Nanobody edits against a Myxococcales phosphoglycolate phosphatase

Target phosphoglycolate phosphatase: MGAMRPTVLLFDIDGTLVTTGGAGRRSMELAFQQLHGRPDACDSFKMSGMTDRAIVRKGLHAIGAEDSEAAIDALIAAYVAHLTQEVHRVDEQNYRVFPGMREAVREARSRAGFAVGLGTGNVREGARVKLERVSIYDQFDFGGFGCDNEDRVELIRCGAKAGAARLGLPMEECRVVIIGDTPKDVHAARGIGAECIGVGTGSYTPEVLMEAGATVAFPDFTHRDALAVLLGGR

Starting nanobody (VHH): QVQLVESGGGLVQSGDSLRLSCTASGRTSSFLLMGWYRQAPGKRRELVADIDIDGSAVYADSVKGRFTISRDNTKDTVYLQMNSLKPEDTAVYYCNAFSDDERKAYWGKGTQVTVSS

Folding the sequences together gives this model.
């Protein structure tokens, strides 16, 4: 009798599931232009792996503006409003699901004992806007989102607990796997005792993600071993 | 060349505290992640604690509530405050740092912590 562990999968969005052709960055720039006249607010740091609230807070600090919760909420709302339009202004060739990801999500969803969700720094509405553009949002029944917590470790924990609940189990009785493209995804996975599958579809190579502590890493999900690892390996 | 230098290890009795520190020297780069691993004889190296540049800390279950990680970004230094030490905490403790700019992890040579009954 093989050991089939109940499994919770949490996929990151940007650089993992999809590229948005710069729509996210452009929308953040437009939000800061609209509310502060400073489209350059986020130029001095890397956004990769950050939550939306952390990005906005750091942008406010960079321009010397106050980072009250009201100011952050206003920027998030403006960002989502711009994002809703910007995702449709990117050509299909520049707005794509990464190779192998549609199949990976479909195969995992077809397996008994699997809960398939998101683990993302995007606020919930931003995640919806980004993923509806490529018709895959409805594949994810739950998630940890940037609106749940500014700290990626804690939002991923929320997502893992939600997934385990859908399987009728406590999180501690499930295999939890984070799929992501940044060292911050690796850090968050470790914070909740999860495996981390790194993908080289973002700004970091598989080798660099392994250096940062990923459990395993692949160039993308067309790699023959990637799907096997996702679905039950190791 | 970046080098990580650990200090603060030693021999202590069960229940005692120790504070480890690790400072990066050489060409300075921003470290996205800094942390501590340990390896006891005959065991695999395991994560003890890790902390990102924004202060988000994670801990192994075996040390949660007893150990505290912190960092001083102006000095490129990470600290591990180890309270209520137990004999099972005996290990070589290794500093680890990941530089986002250089896309590379660095490891220290390790410092011995021995906890006697």

The site comprises target helix residues V153, R157, P183, K184, H187, R190, G191, V208, E211 and A212, and loop residues K46, D151, S203 and Y204. Numbering runs sequentially along each chain and follows no antibody scheme.

All structures and binding effects here are computed, not measured. Each trial edits the parent, meaning the best design so far.

1. What happens with L33P and F98L? The binder's L33, in CDR1, rests on target H187, while F98, in CDR3, lies against target P183, V208 and A212. Prediction: The pair ranks far lower and yields no reliable pose. Proline may distort the backbone, or leucine may underfill the phenylalanine's space.

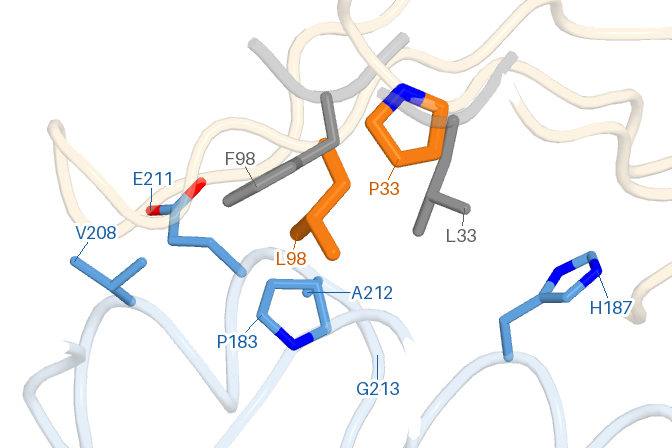
L33P and F98L are overlaid on the parent's pose, with old side chains gray, new ones orange and target residues, including P183, H187 and V208, blue. Each close-up shows one of several predicted models, with close polar atoms joined by dashes; only those that persist from model to model count as bonds in the text.

2. How do F98K and D100W fare in CDR3? F98 covers the nonpolar patch just described, and D100 forms a salt bridge with target K46 while touching and hydrogen-bonding to target Y204. Prediction: The effect is strongly negative, and the binder's placement is uncertain. Burying a charge and removing a salt bridge are both plausible costs.

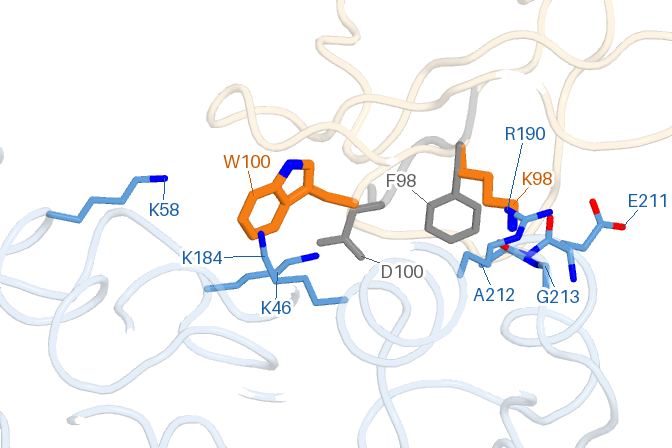
F98K and D100W are overlaid on the parent's pose near target K46, E211 and A212.

3. What about L33M with V58I? L33 touches target H187, and V58, in CDR2, meets target V153, H187 and G191. Prediction: This design ranks higher and becomes the parent. Both new residues keep those contacts, and I58 also reaches target R190. Binder S56 gains a hydrogen bond to H187, while binder Y37 and D52 lose their packing against R190 and H187, respectively. Isoleucine may fill the space better, but neither edit is tested alone.

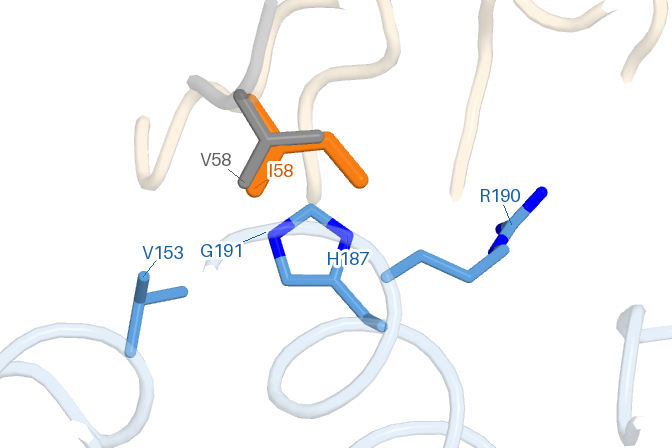
V58I is shown with target V153, H187, R190 and G191.

4. What follows from D100M and R103T? D100 engages target K46 and Y204. R103, also in CDR3, hydrogen-bonds to the target's S203 backbone and lies along Y204 and V208, near the similarly charged K46. Prediction: The combination is computed to be very unfavorable, without a dependable pose. Losing either the aspartate's charge or the arginine's reach could loosen this loop.

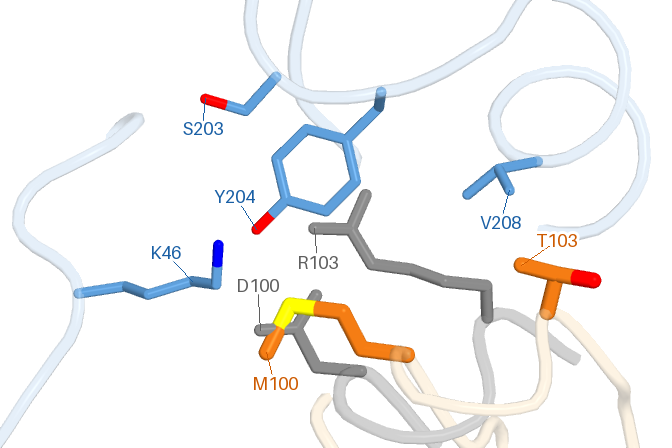
D100M and R103T appear with target K46, S203, Y204 and V208.

5. Where do D50Q and A105K rank? D50, in CDR2, touches and hydrogen-bonds to target H187, and A105, in CDR3, has a backbone hydrogen bond with target E211. Prediction: They rank far lower, and no trustworthy pose emerges. Either longer side chain might disturb a closely spaced hydrogen bond.

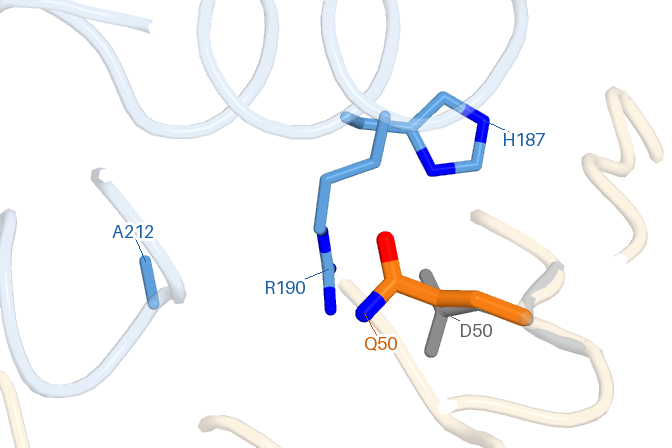
D50Q is overlaid on the parent's pose beside target H187, R190 and A212.

6. What does S56D do? S56, in CDR2, hydrogen-bonds to target D151 and H187, with a further backbone bond to H187. Prediction: The effect is negative. D56 loses these bonds and puts a negative charge near D151, which may account for the cost in this parent.

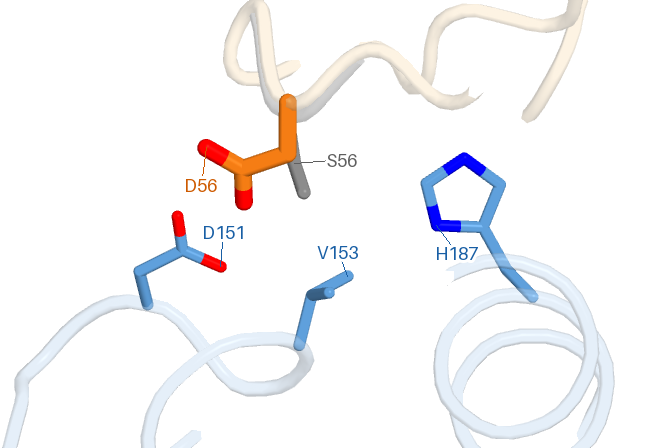
S56D is shown with target D151, V153 and H187.

7. How does D52L compare? D52, in CDR2, forms a salt bridge with target K184. Prediction: The edit is computed to be favorable and is carried forward. L52 settles against target H187, while binder M33 and D50 stop packing there and binder D54 also loses its bridge to K184. Nonpolar cover for the histidine ring may be worth more than these charge pairs.

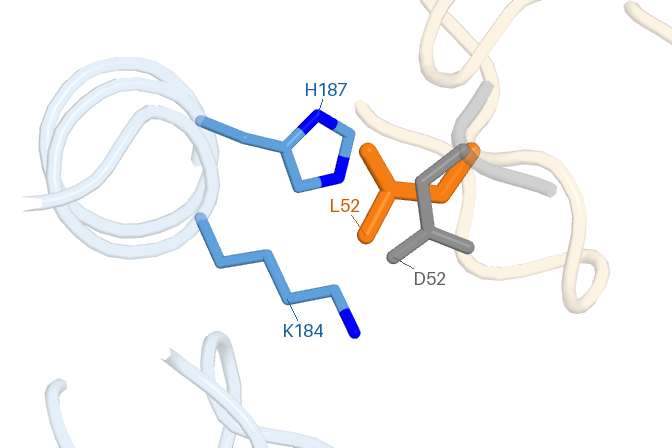
D52L appears with target K184 and H187.

8. What is the effect of R103Q? R103 contacts target S203, Y204 and V208, with its positive charge close to target K46. Prediction: The variant ranks far lower and cannot be placed with confidence. Arginine's contacts probably outweigh any repulsion from K46.

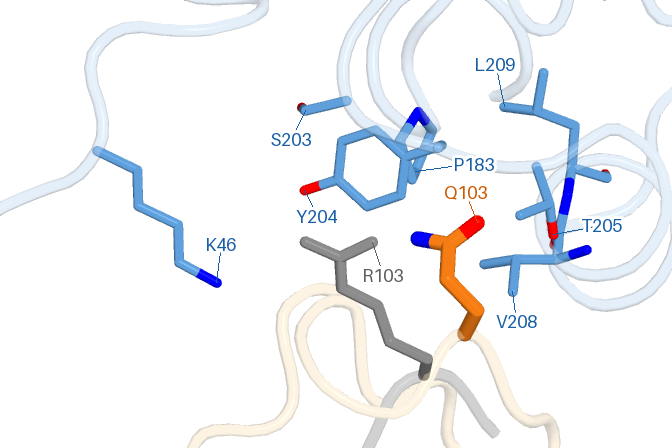
R103Q is overlaid on the parent's pose near target K46, S203, Y204 and V208.

9. What comes of I58A with F98L? I58 meets target V153, H187, R190 and G191, and F98 now touches target P183, V208, E211 and A212. Prediction: The effect is strongly negative. A58 retains only R190, and L98 only P183. The binder also loses Y37's hydrogen bond to R190 and D100's bridge to K46, although its R103 gains packing on S203 and its K64 no longer sits near the positive R157. Thinner packing at both patches is a likely cause.

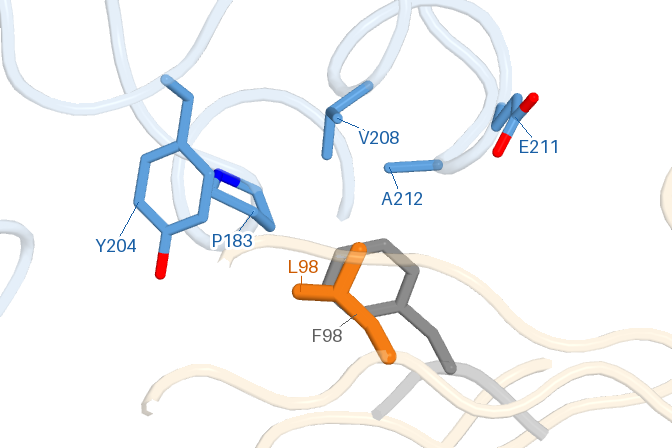
F98L is shown with target P183, Y204, V208, E211 and A212.

10. How does I58H fare? I58 sits among target V153, H187, R190 and G191. Prediction: It ranks far below the parent, with no convincing pose. A flat, polar ring may fit this spot less well than a branched hydrocarbon.

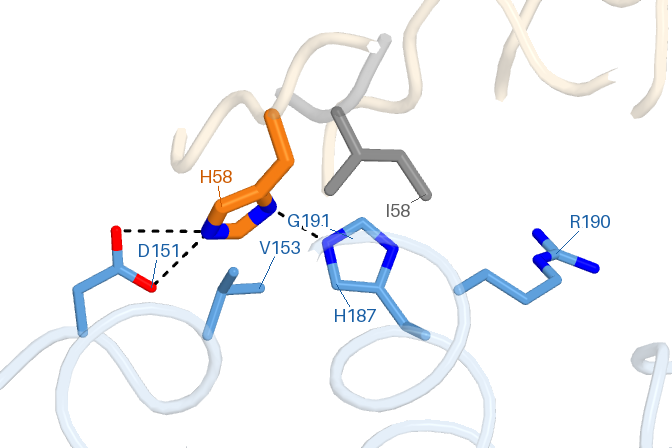
I58H appears with target D151, V153, H187, R190 and G191.

11. What about M33L with I58A? M33 now rests on target A212, while I58 spans target V153, H187, R190 and G191. Prediction: The pair is computed to be unfavorable. L33 returns to H187, and A58 again holds only R190. Both designs containing I58A fall, suggesting that alanine is too small, though neither isolates it.

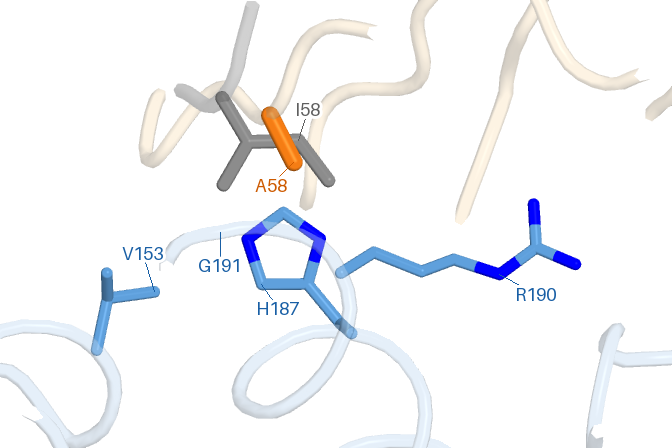
I58A is shown with target V153, H187, R190 and G191.

12. What happens with R103V? R103 stretches across target Y204 and V208 to the S203 backbone. Prediction: The effect is large and negative, leaving the pose unresolved. Valine is short and has no side-chain hydrogen-bond donor, so it presumably cannot do either job.

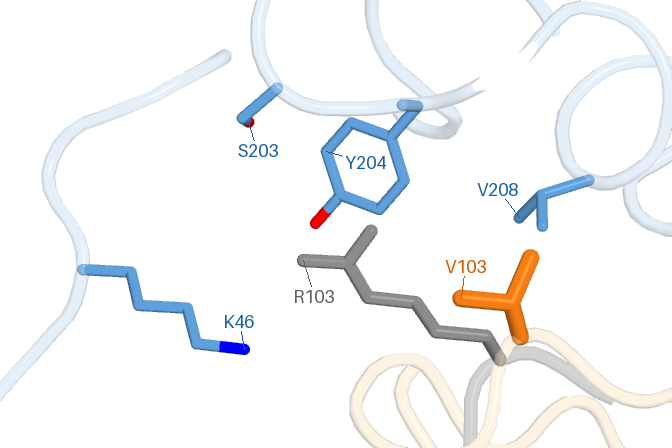
R103V is overlaid on the parent's pose beside target K46, S203, Y204 and V208.

13. What does S56D do in the current parent? S56 still hydrogen-bonds to target D151 and H187, including the backbone bond to H187. Prediction: This time it ranks higher, and the edit is kept. D56 remains near the negative D151 but preserves the backbone bond. The parent differs from that of trial 6 only by D52L, so removing a nearby negative charge may make aspartate tolerable. The contacts do not explain the gain itself.

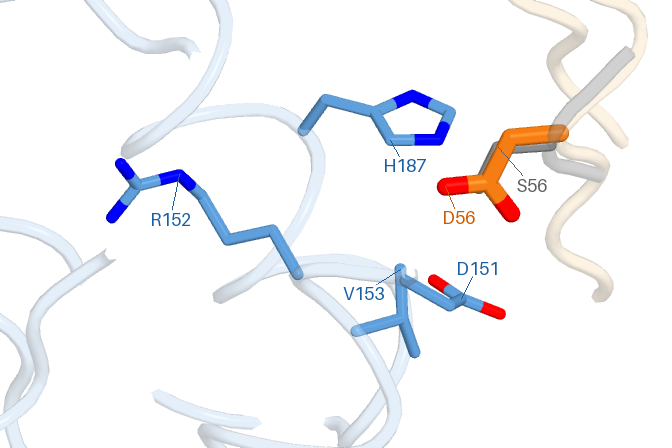
S56D appears with target D151, R152, V153 and H187.

14. Where does K104R rank? K104, in CDR3, only grazes target E211. Prediction: It ranks about level, and the parent stays. R104 has similarly faint contact with E211, consistent with one long, positive side chain standing in for another.

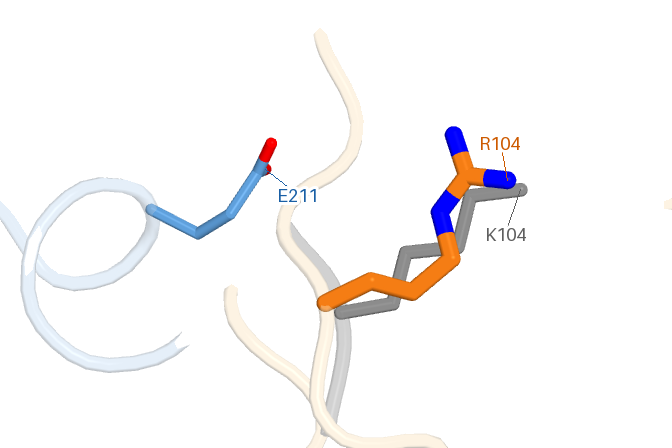
K104R is shown with target E211.

15. How does K104Y compare? The same lysine, lightly brushing target E211, is replaced. Prediction: The edit is computed to be highly unfavorable. Y104 finds no lasting target contact, and binder A105 loses its backbone hydrogen bond to E211. A flexible, positive residue may help hold this stretch near the glutamate.

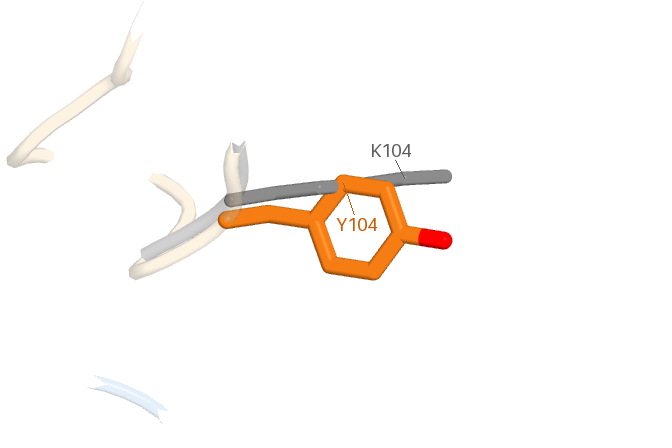
K104Y is shown with no target residue near enough to draw.

16. What follows from L52T? L52 lies against target H187. Prediction: The design ranks far lower. T52 still touches H187, so the contacts leave the drop unexplained, though a smaller, more polar residue may cover the ring less well.

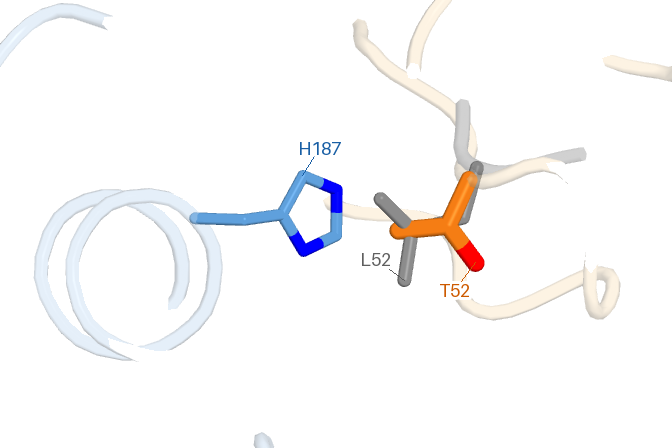
L52T appears with target H187.

17. What do L52S and I58Y do together? Both parent residues touch target H187, and I58 also meets V153, R190 and G191. Prediction: Their effect is strongly negative, and no reliable pose is found. Serine may be too small and polar, or tyrosine too bulky.

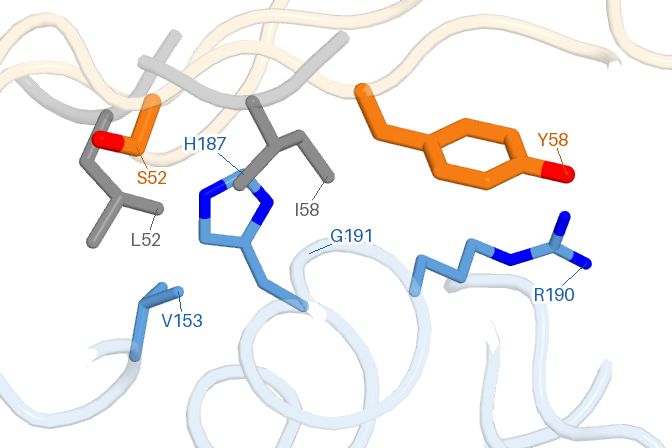
L52S and I58Y are shown with target V153, H187, R190 and G191.

The best design comes from trial 13 and carries L33M, D52L, S56D and V58I. It ranks far higher than the start, and its predicted interface is moderately confident.

Final nanobody: QVQLVESGGGLVQSGDSLRLSCTASGRTSSFLMMGWYRQAPGKRRELVADILIDGDAIYADSVKGRFTISRDNTKDTVYLQMNSLKPEDTAVYYCNAFSDDERKAYWGKGTQVTVSS

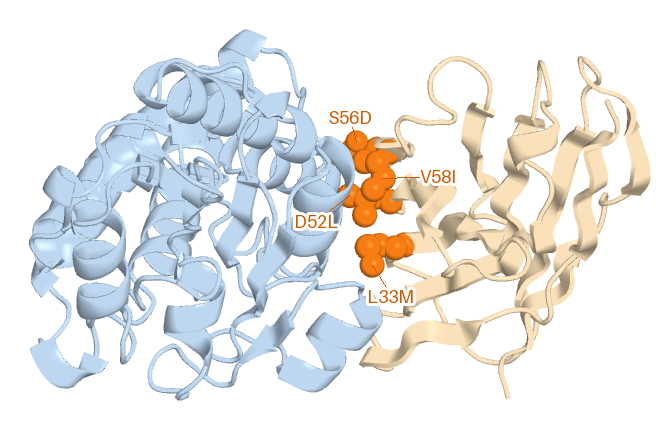
The final complex shows the target in pale blue and the binder in pale orange, with side chains changed from the start as orange spheres.

The predictions favor medium-sized aliphatic side chains around target H187: leucine at binder position 52 and isoleucine at 58. Hydrogen bonds accompany them, from binder D50 to H187 and from framework Y37 to target R190. Aspartate at binder position 56 is favored only with L52 present, and the separate value of M33 is unknown.

In CDR3, the predictions favor keeping aromatic F98 on the target's P183, V208 and A212, acidic D100 beside K46, and the long R103 reaching S203 and Y204, with lysine or arginine at 104. The evidence for D50, F98 and D100 comes only from paired edits. The clearest things to avoid are shortening R103, making 52 or 58 polar, and putting tyrosine at 104.